The target was a plasmid stabilization protein from Actinomycetota: MSEPGEGYRLVMARSAARALATVPEKVATAVYEFVTGPLPENPRRVGKPLDPPLAPACSARRGTYRVLYLINDANRTVEVTAISHRADAYRSSS

The starting binder was a nanobody (VHH) of 123 residues: EVQVVESGGGLVQPGGSLRLSCAASGFTFDSDLTVIAWYRQAPGNQHERVAIILFKSSTSYPDSVKGRFTISRDNAKNTGYLQMNSLKSEDTAVYYCAREVLGGENGYPATYWGQGTQVTVSS

This is the structural model for those sequences.
């Protein structure tokens, strides 16, 4: 009857880890704390699903940056796939 | 194999300073993608994180040491440092360096710990 806890296991794409190393200091700290805490605790509460072509990825905002991620309920993982500046996220919308 | 080794602990009087070092070797991944953190544990207490530095320069400290401790890193030497100033008796503990890789094997984060170095602050 009771569901398991809501926690997920974090997975970080190498490209996302590299992106985190390049963002400004305060953003890096905020994103790090987010992806290691609230995001794996409840990935559906902290962000929202995206529309095509990025579906089924989800997005959460931290400052002027977005964290893109994929939820896998079967494995109970959340994979961070990108960390990008909000303006840069529009560079290929056509 | 990844090895993490702390050094620089010792006995110091209140108000004194120490600098701890955290050298690592054996990474099979880009060490620039590692996070370095320092934890401490006094007898009877749980581990407490006292400093963290992300990749290049982003740092965070709990209030108990903010303004007194400074973490830094030299990625070319694969070494992190903790400068501890204005030491107090309550800073007495074993200090551990932890190195975390966020984009590790299959994308899972991995944490590598050193053996610890004793810091004792007493008059």

The site combined a strand, target Arg9 to Met12, with a helical surface running from target Arg14 to Thr36. Numbering is sequential along each chain and follows no antibody scheme. All structures and effects on binding here came from a structure prediction model, so they are plausible estimates and were never measured.

At the start, binder Val35, Ile52, Leu54 and Leu102 surrounded target Tyr32, and binder Glu100 hydrogen-bonded to it. CDR1 touched target Ala17, CDR2 lay across the helices, and framework Arg49 formed a salt bridge with target Glu33. CDR3 followed the strand, where binder Gly107 and target Met12 shared a backbone hydrogen bond. Each trial made substitutions in the best binder so far, called the parent.

Trial 1, Leu54Thr + Ser58Asn, was strongly disfavored by the calculation. In the parent's CDR2, Leu54 rested against target Ala28 and Tyr32, while Ser58 hydrogen-bonded to the backbone of target Glu25. The variant could not be placed reliably on the target, so its contacts were unknown. Threonine offers less nonpolar surface than leucine, and asparagine needs more room than serine, so either could have spoiled the fit.

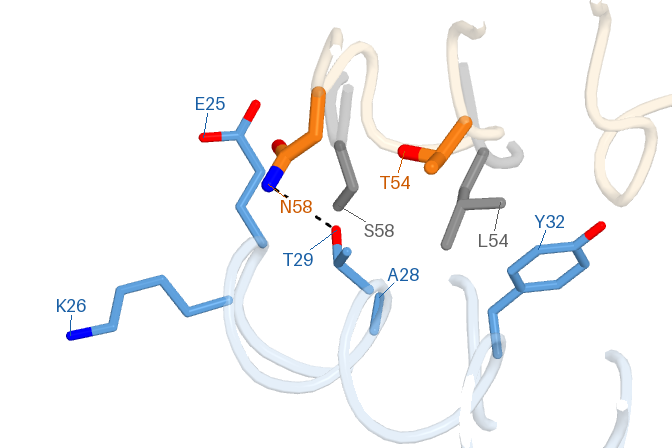
Binder Ser58Asn and Leu54Thr near target Glu25, Ala28 and Tyr32, with old side chains gray, new ones orange and target residues blue. Dashes in these pictures mark polar contacts in a single prediction; only those that persist from model to model count as bonds in the text.

Trial 2, Leu33Phe + Ile52Phe + Tyr108Glu + Pro109Leu, was a predicted gain and became the parent. In CDR1, Phe33 kept the contact with target Ala17 and added Arg18. In CDR2, Phe52 spread over target Thr29, Tyr32 and Glu33, where isoleucine had reached only the tyrosine. In CDR3, Glu108 traded packing against target Arg9 and Val11 for a salt bridge with that arginine. Binder Leu109, which has the amide hydrogen that proline lacks, gained a backbone hydrogen bond with target Leu10. Each change made chemical sense, but their contributions could not be separated.

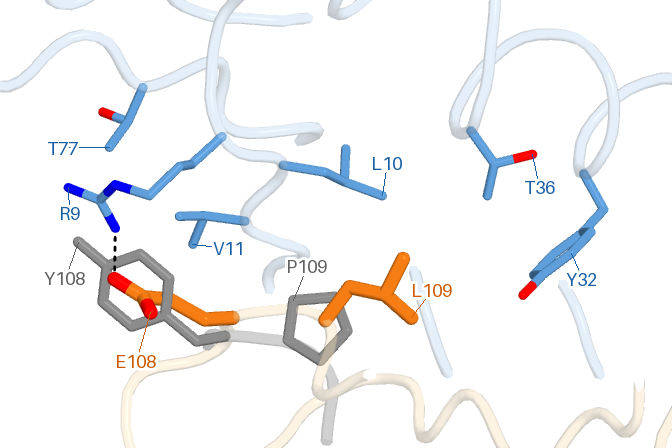
Binder Tyr108Glu and Pro109Leu beside target Arg9, Leu10 and Val11.

Trial 3, Phe52Tyr + Leu54Phe + Phe55Ala + Asn106Trp, gave a large predicted loss and no dependable model of the complex. Binder Phe52 and Leu54 had both lain against target Thr29 and Tyr32, so enlarging them together may have crowded that patch. The binder also gave up the Phe55 ring that covered target Leu20 and Ala21, and acquired a bulky tryptophan where Asn106 had only grazed target Val11.

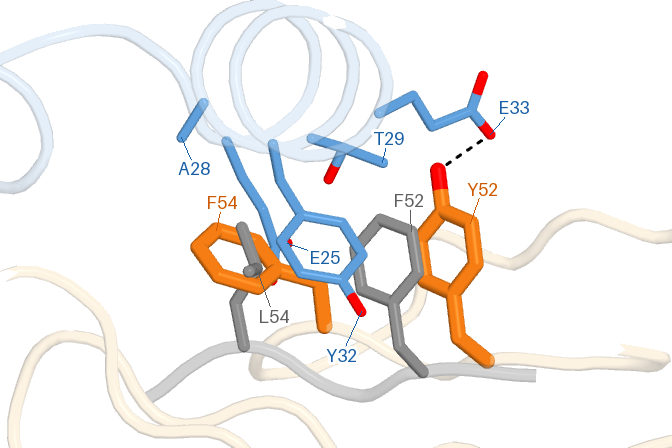
Binder Phe52Tyr and Leu54Phe with target Ala28, Thr29, Tyr32 and Glu33.

Trial 4, Phe33Leu + Phe52Ile + Leu54Ile + Glu108Arg, produced a poorer predicted binder. Its Leu33 no longer reached target Arg18, Ile52 lost target Thr29 and Glu33, and Ile54 lost target Ala28, which binder Phe55 picked up. Binder Arg108 put a positive charge beside target Arg9. Hydrogen bonds from binder Arg49, Lys56 and Ser60 also vanished, suggesting a general loosening of the interface.

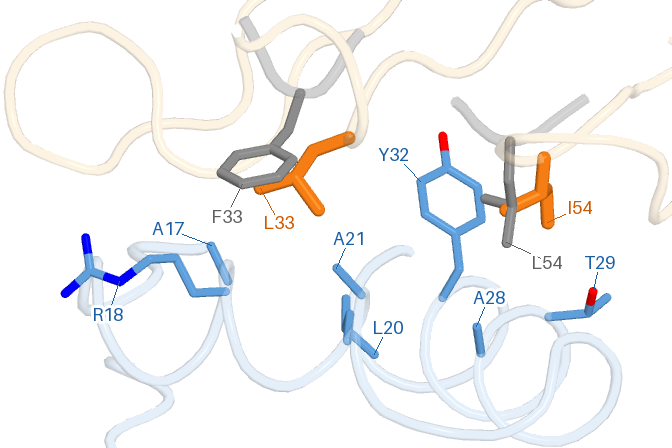
Binder Leu54Ile and Phe33Leu with target Ala17, Arg18, Ala28 and Tyr32.

Trial 5, Phe52Asn + Ser58Arg + Thr59Asn + Gly107Phe, was predicted to impair binding severely, and no convincing arrangement emerged. A small polar group replaced the binder's ring on target Tyr32, and a long arginine replaced the serine beside target Glu25. Opposite charges help only if there is room for them. Binder Gly107 had bonded to the backbone of target Met12, a close approach that phenylalanine might obstruct.

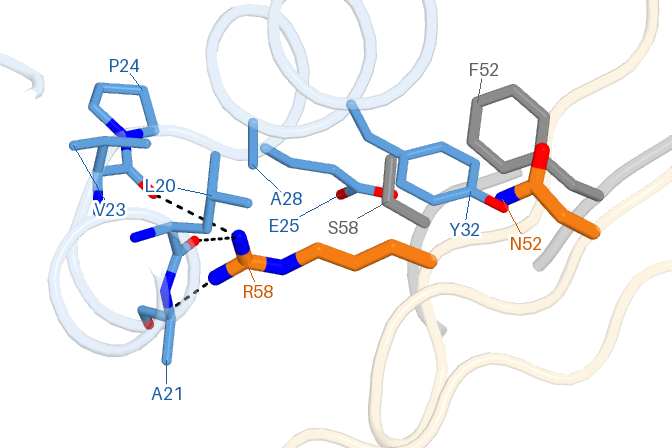
Binder Ser58Arg and Phe52Asn near target Glu25, Ala28 and Tyr32.

Trial 6, Lys56Tyr + Glu100Ala, was heavily disfavored, leaving the binder's position uncertain. The parent's Lys56 had hydrogen-bonded to the backbone of target Ala21, and its Glu100 to target Tyr32. An alanine side chain cannot partner a tyrosine hydroxyl, and a rigid ring is a poor copy of flexible lysine. Either change might have accounted for the result.

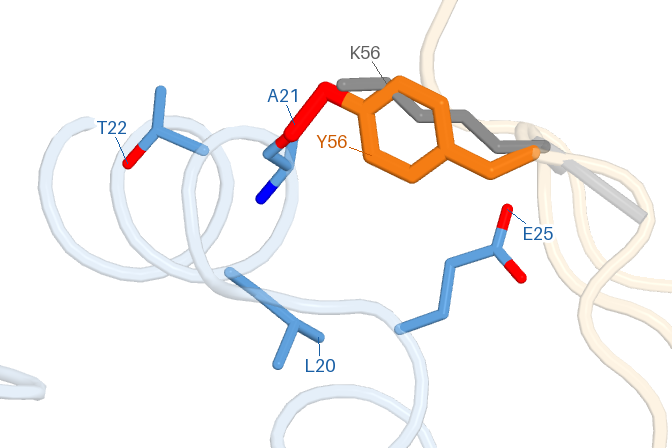
Binder Lys56Tyr beside target Leu20, Ala21, Thr22 and Glu25.

Trial 7, Phe55Ala + Glu108Arg, left predicted binding about the same, and the parent was kept. Neither new residue held a steady contact, so the packing on target Leu20 and Ala21 and the salt bridge with target Arg9 were gone. Binder Leu109 also lost its backbone hydrogen bond, while binder Leu102 gained contact with target Met12. The lost interactions were apparently dispensable or compensated, a reminder that an attractive contact need not be an important one.

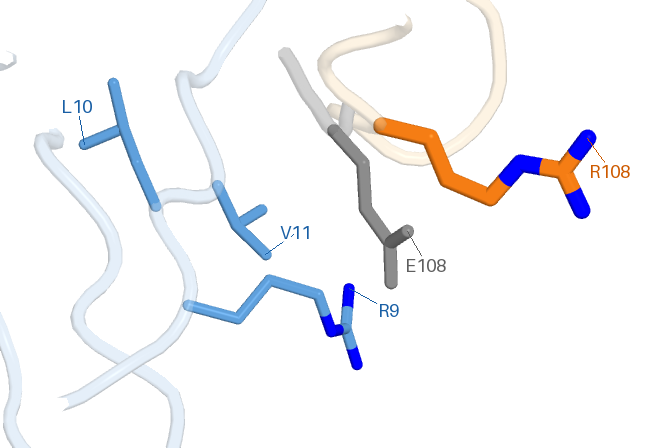
Binder Glu108Arg with target Arg9, Leu10 and Val11.

Trial 8, Phe33Tyr + Val35Ile + Phe52Gly + Leu54Phe, brought a steep predicted loss with no trustworthy placement. Binder positions 35, 52 and 54 had all packed around target Tyr32. Removing one side chain while enlarging the others probably left a hole in one place and crowding in another. The effect of the added hydroxyl at binder position 33 could not be distinguished.

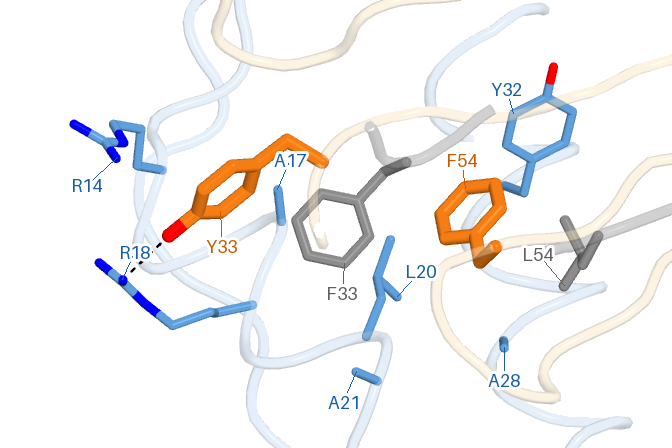
Binder Phe33Tyr and Leu54Phe with target Ala17, Arg18, Ala28 and Tyr32.

Trial 9, Leu54Lys + Thr59Ile + Ser60Arg + Gly107Tyr, made a far poorer predicted binder that found no clear seat on the target. Lysine brought a charge to a position that had packed against target Ala28, Thr29 and Tyr32, where shedding water would be costly. Much larger residues also replaced binder Ser60 and Gly107, possibly disrupting their hydrogen bonds to target Glu33 and Met12, respectively.

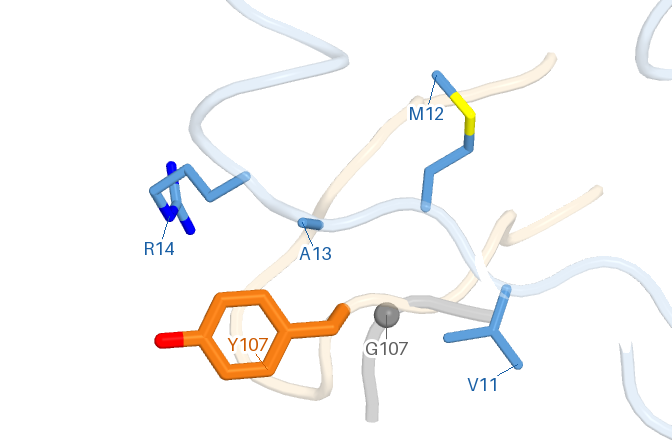
Binder Gly107Tyr beside target Val11, Met12, Ala13 and Arg14.

Trial 10, Leu54His + Ser57Arg + Asn106Ser + Gly107Ala, was strongly disfavored and yielded no reliable complex. Binder Ser57 and Asn106 had only brushed the target, which made the other substitutions likelier causes. Histidine is more polar than the leucine that lay on target Tyr32, and even alanine can disturb a backbone shape that glycine allows.

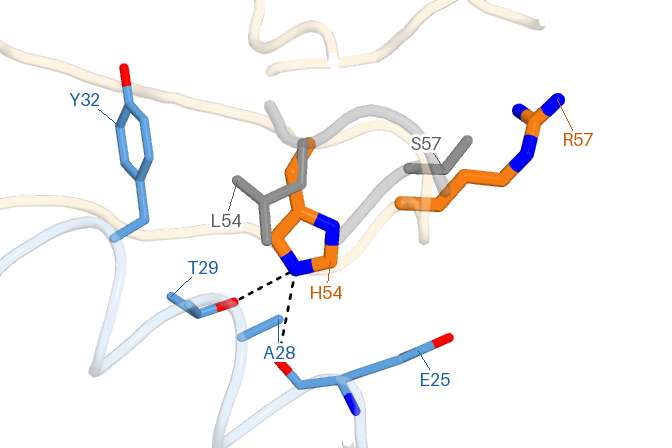
Binder Leu54His and Ser57Arg near target Glu25, Ala28, Thr29 and Tyr32.

Trial 11, Ser57Gly + Ser58Ala, was predicted to improve binding, and both substitutions were carried forward. Binder Gly57 made no lasting contact, while Ala58 still lay against target Glu25 without the serine's hydrogen bond. Binder Phe55 also slipped away from target Leu20. The contacts did not explain the gain, although glycine may have eased the CDR2 turn.

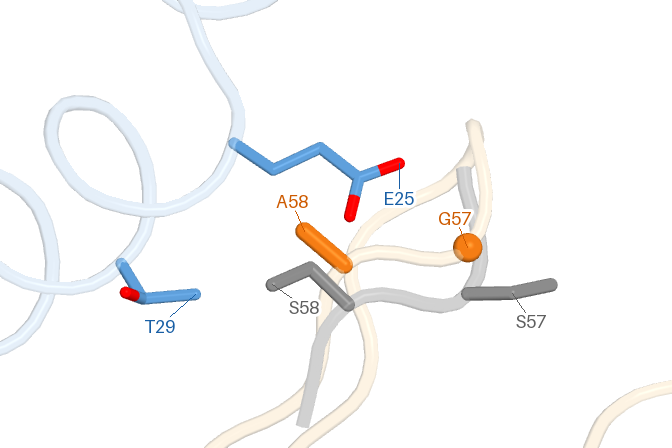
Binder Ser58Ala and Ser57Gly with target Glu25 and Thr29.

Trial 12, Phe52Ile + Phe55Ala, was a predicted loss. Binder Ile52 touched target Tyr32 and Glu33 but missed Thr29. Binder position 55 had no steady contact before or after, and alanine there had been tolerated in trial 7. That pointed to position 52, where a broad ring seemed to cover the helix better than a branched chain.

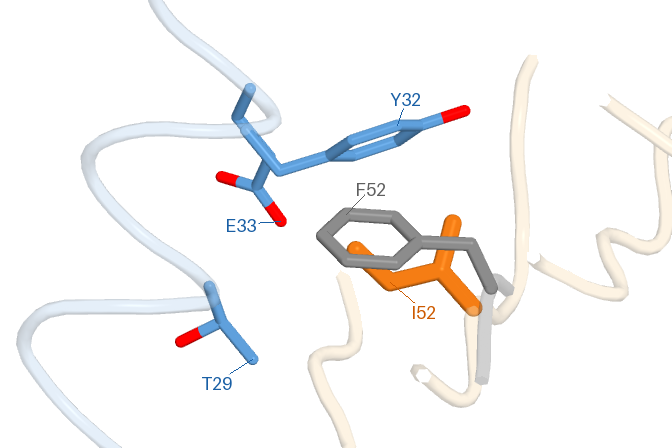
Binder Phe52Ile against target Thr29, Tyr32 and Glu33.

Trial 13, Ala58Ser + Leu109Ser, was disfavored by the calculation. The restored binder Ser58 touched target Glu25 without recovering its hydrogen bond. Binder Ser109 merely skimmed the strand, losing both the packing and the backbone bond with target Leu10, although binder Leu102 gained contact with target Met12. Serine can make the same backbone bond as leucine, so the nonpolar side chain may have been what held this segment close. Either substitution could have contributed to the loss.

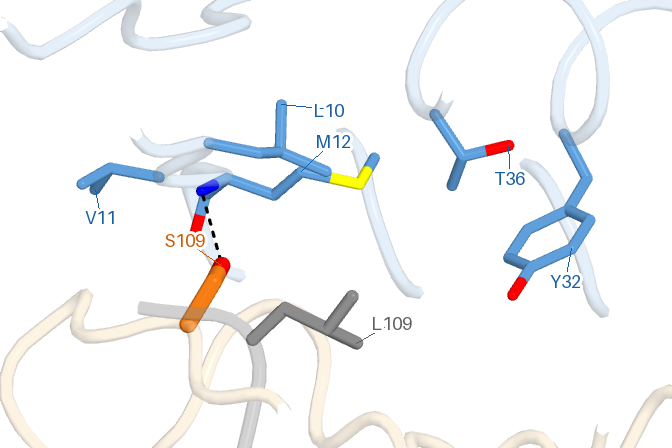
Binder Leu109Ser near target Leu10, Val11 and Met12.

Trial 14, Ser31Ala + Phe55Ala + Glu100Gln + Ala110Pro, was favored and supplied the next parent. Binder Gln100 preserved the hydrogen bond to target Tyr32 without a charge, and the other new residues made no persistent contact. Elsewhere, binder Asp30 formed a salt bridge with target Arg14. Binder Leu102 left target Tyr32 for Met12 and bonded to target Arg14 through its own backbone, while binder Leu109 lost its backbone bond. The benefit may have been indirect, perhaps through proline restricting CDR3, but no substitution was tested alone.

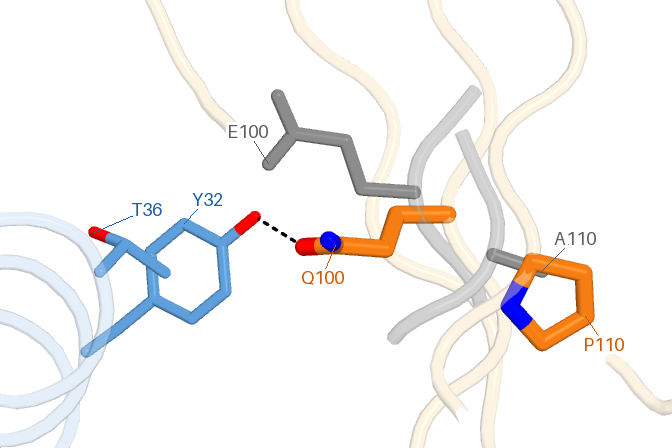
Binder Glu100Gln and Ala110Pro with target Tyr32 and Thr36.

Trial 15, Phe33Leu + Gln100Glu + Glu108Tyr + Leu109Pro, was predicted to impair binding. Binder Leu33 and Glu100 kept the partners their predecessors had. Along the strand, binder Tyr108 replaced the salt bridge to target Arg9 with a hydrogen bond and packing, and Pro109 touched only target Leu10, where leucine had also covered Val11 and Met12. The backbone bond from binder Leu102 to target Arg14 disappeared too, consistent with a less snug CDR3.

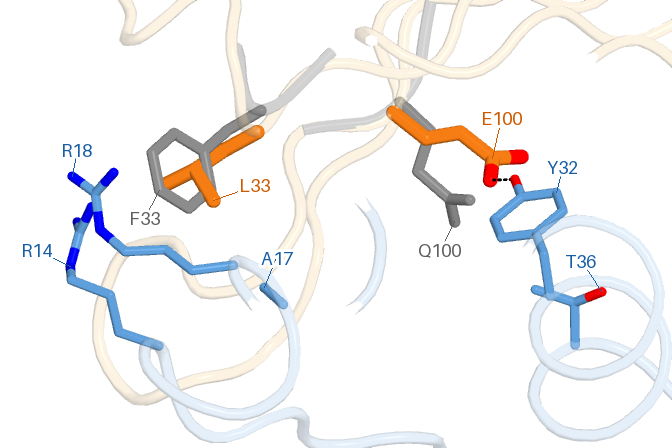
Binder Phe33Leu and Gln100Glu with target Arg14, Ala17, Arg18 and Tyr32.

Trial 16, Phe33Leu + Phe52Ile + Asn106Asp + Pro110Lys, gave a much poorer predicted binder. Among the substituted positions, only 52 changed partners, retreating to target Tyr32 alone. Binder Arg49 exchanged its hydrogen bond to target Thr36 for a salt bridge with target Glu33. Binder Leu102 lost its bond to target Arg14, and binder Leu109 came off target Val11. These scattered changes suggested a shift in how the nanobody sat.

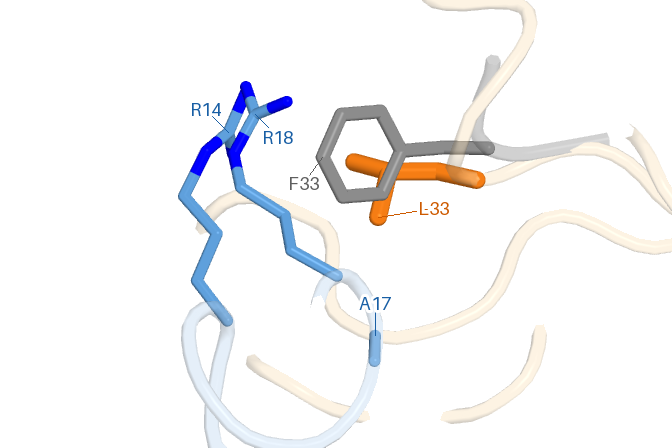
Binder Phe33Leu beside target Arg14, Ala17 and Arg18.

Trial 17, Asp30Glu + Phe52Gln + Leu54Phe + Gly103Leu, caused a large predicted loss, with no credible bound arrangement. Both binder Asp30 and the backbone of Gly103 had engaged target Arg14, and larger residues might have upset that geometry. Meanwhile, a polar glutamine and a bulkier phenylalanine altered the CDR2 pair that had covered target Thr29 and Tyr32.

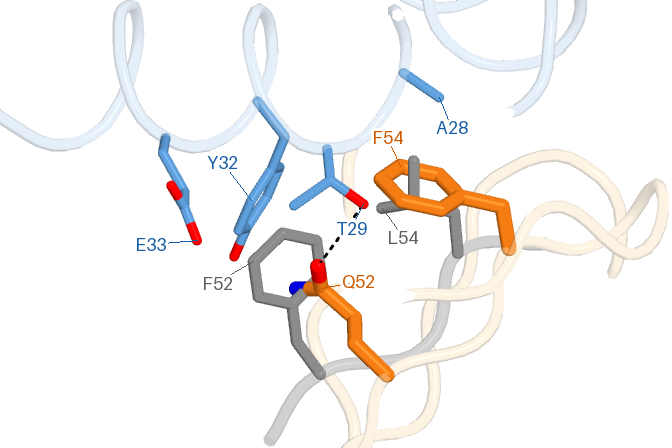
Binder Leu54Phe and Phe52Gln near target Ala28, Thr29, Tyr32 and Glu33.

Trial 18, Phe29Tyr + Thr34Val + Phe52Ile + Glu108Pro, was sharply disfavored. Binder Ile52 again reached only target Tyr32, and Pro108 lay against target Arg9 and Val11 with no charge to offer. Binder Asp30 and Leu102 lost their bonds to target Arg14, as did binder Arg49 to target Thr36, though Leu102 regained the target's tyrosine. Binder positions 29 and 34 had no steady contacts, so any effect there presumably came through loop shape.

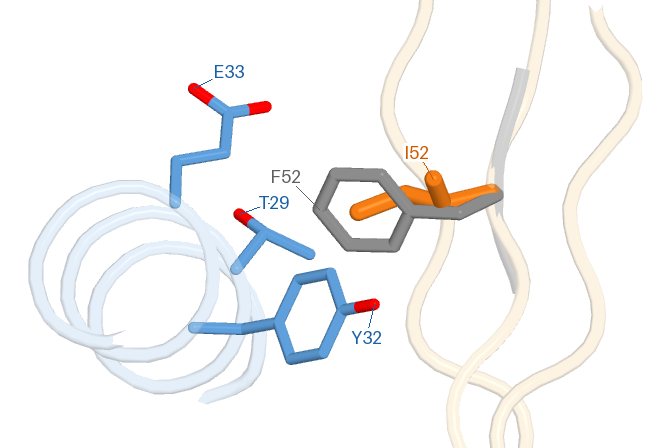
Binder Phe52Ile with target Thr29, Tyr32 and Glu33.

Trial 19, Phe52Ile + Ala58Thr + Leu102Ile + Gly103Tyr, was predicted to impair binding greatly, and the complex was too uncertain to read. In the parent, Leu102 had packed against target Met12, and both its backbone and that of Gly103 had bonded to target Arg14. Branching near the backbone and adding a ring may have distorted this stretch. The binder also lost its Phe52 ring and added bulk beside target Glu25.

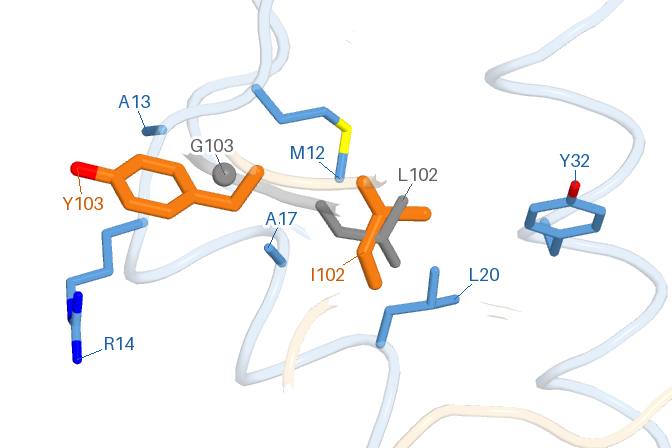
Binder Leu102Ile and Gly103Tyr near target Met12, Arg14 and Tyr32.

The best design overall came from trial 14: EVQVVESGGGLVQPGGSLRLSCAASGFTFDADFTVIAWYRQAPGNQHERVAFILAKGATSYPDSVKGRFTISRDNAKNTGYLQMNSLKSEDTAVYYCARQVLGGENGELPTYWGQGTQVTVSS

It was a far better predicted binder than the start, with a confidently modelled interface. It carried Ser31Ala + Leu33Phe + Ile52Phe + Phe55Ala + Ser57Gly + Ser58Ala + Glu100Gln + Tyr108Glu + Pro109Leu + Ala110Pro.

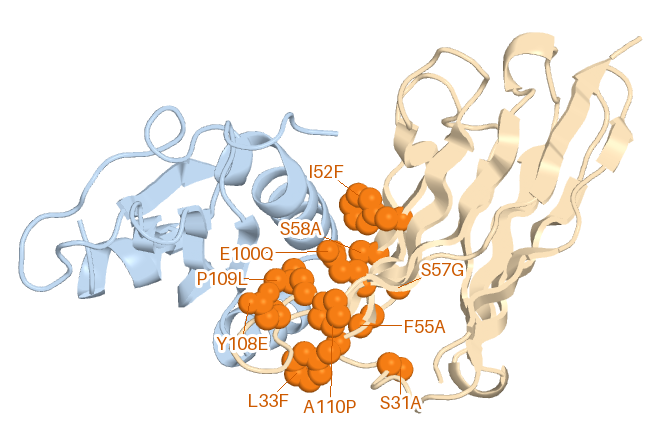
The whole final complex, with the target pale blue, the binder pale orange and side chains that differ from the start as orange spheres.

The predictions favored a fitted nonpolar surface around target Thr29 and Tyr32, built from binder Val35, Phe52 and Leu54, with a hydrogen-bond partner such as Gln100 for the tyrosine. Every variant that replaced Phe52 or Leu54 fared worse, though always alongside other substitutions. Around this core, the preferred binder had aromatic Phe33 against target Arg14, Ala17 and Arg18, small residues at 57 and 58 near target Glu25, and polar Ser60 and Arg49 bonding to target Glu33 and Thr36.

Along the strand, the predictions favored nonpolar leucines at binder positions 102 and 109, and glycines at 103 and 107, where the backbone itself met the target. Acidic binder Asp30 and Glu108 complemented target Arg14 and Arg9, although the Arg9 salt bridge, like the ring at binder position 55, appeared dispensable. The changes to avoid, as far as these combined trials could show, were smaller or more polar residues at binder position 52, rings or polar groups at 54, bulk at 58, serine or proline at 109, and side chains on the two contacting CDR3 glycines.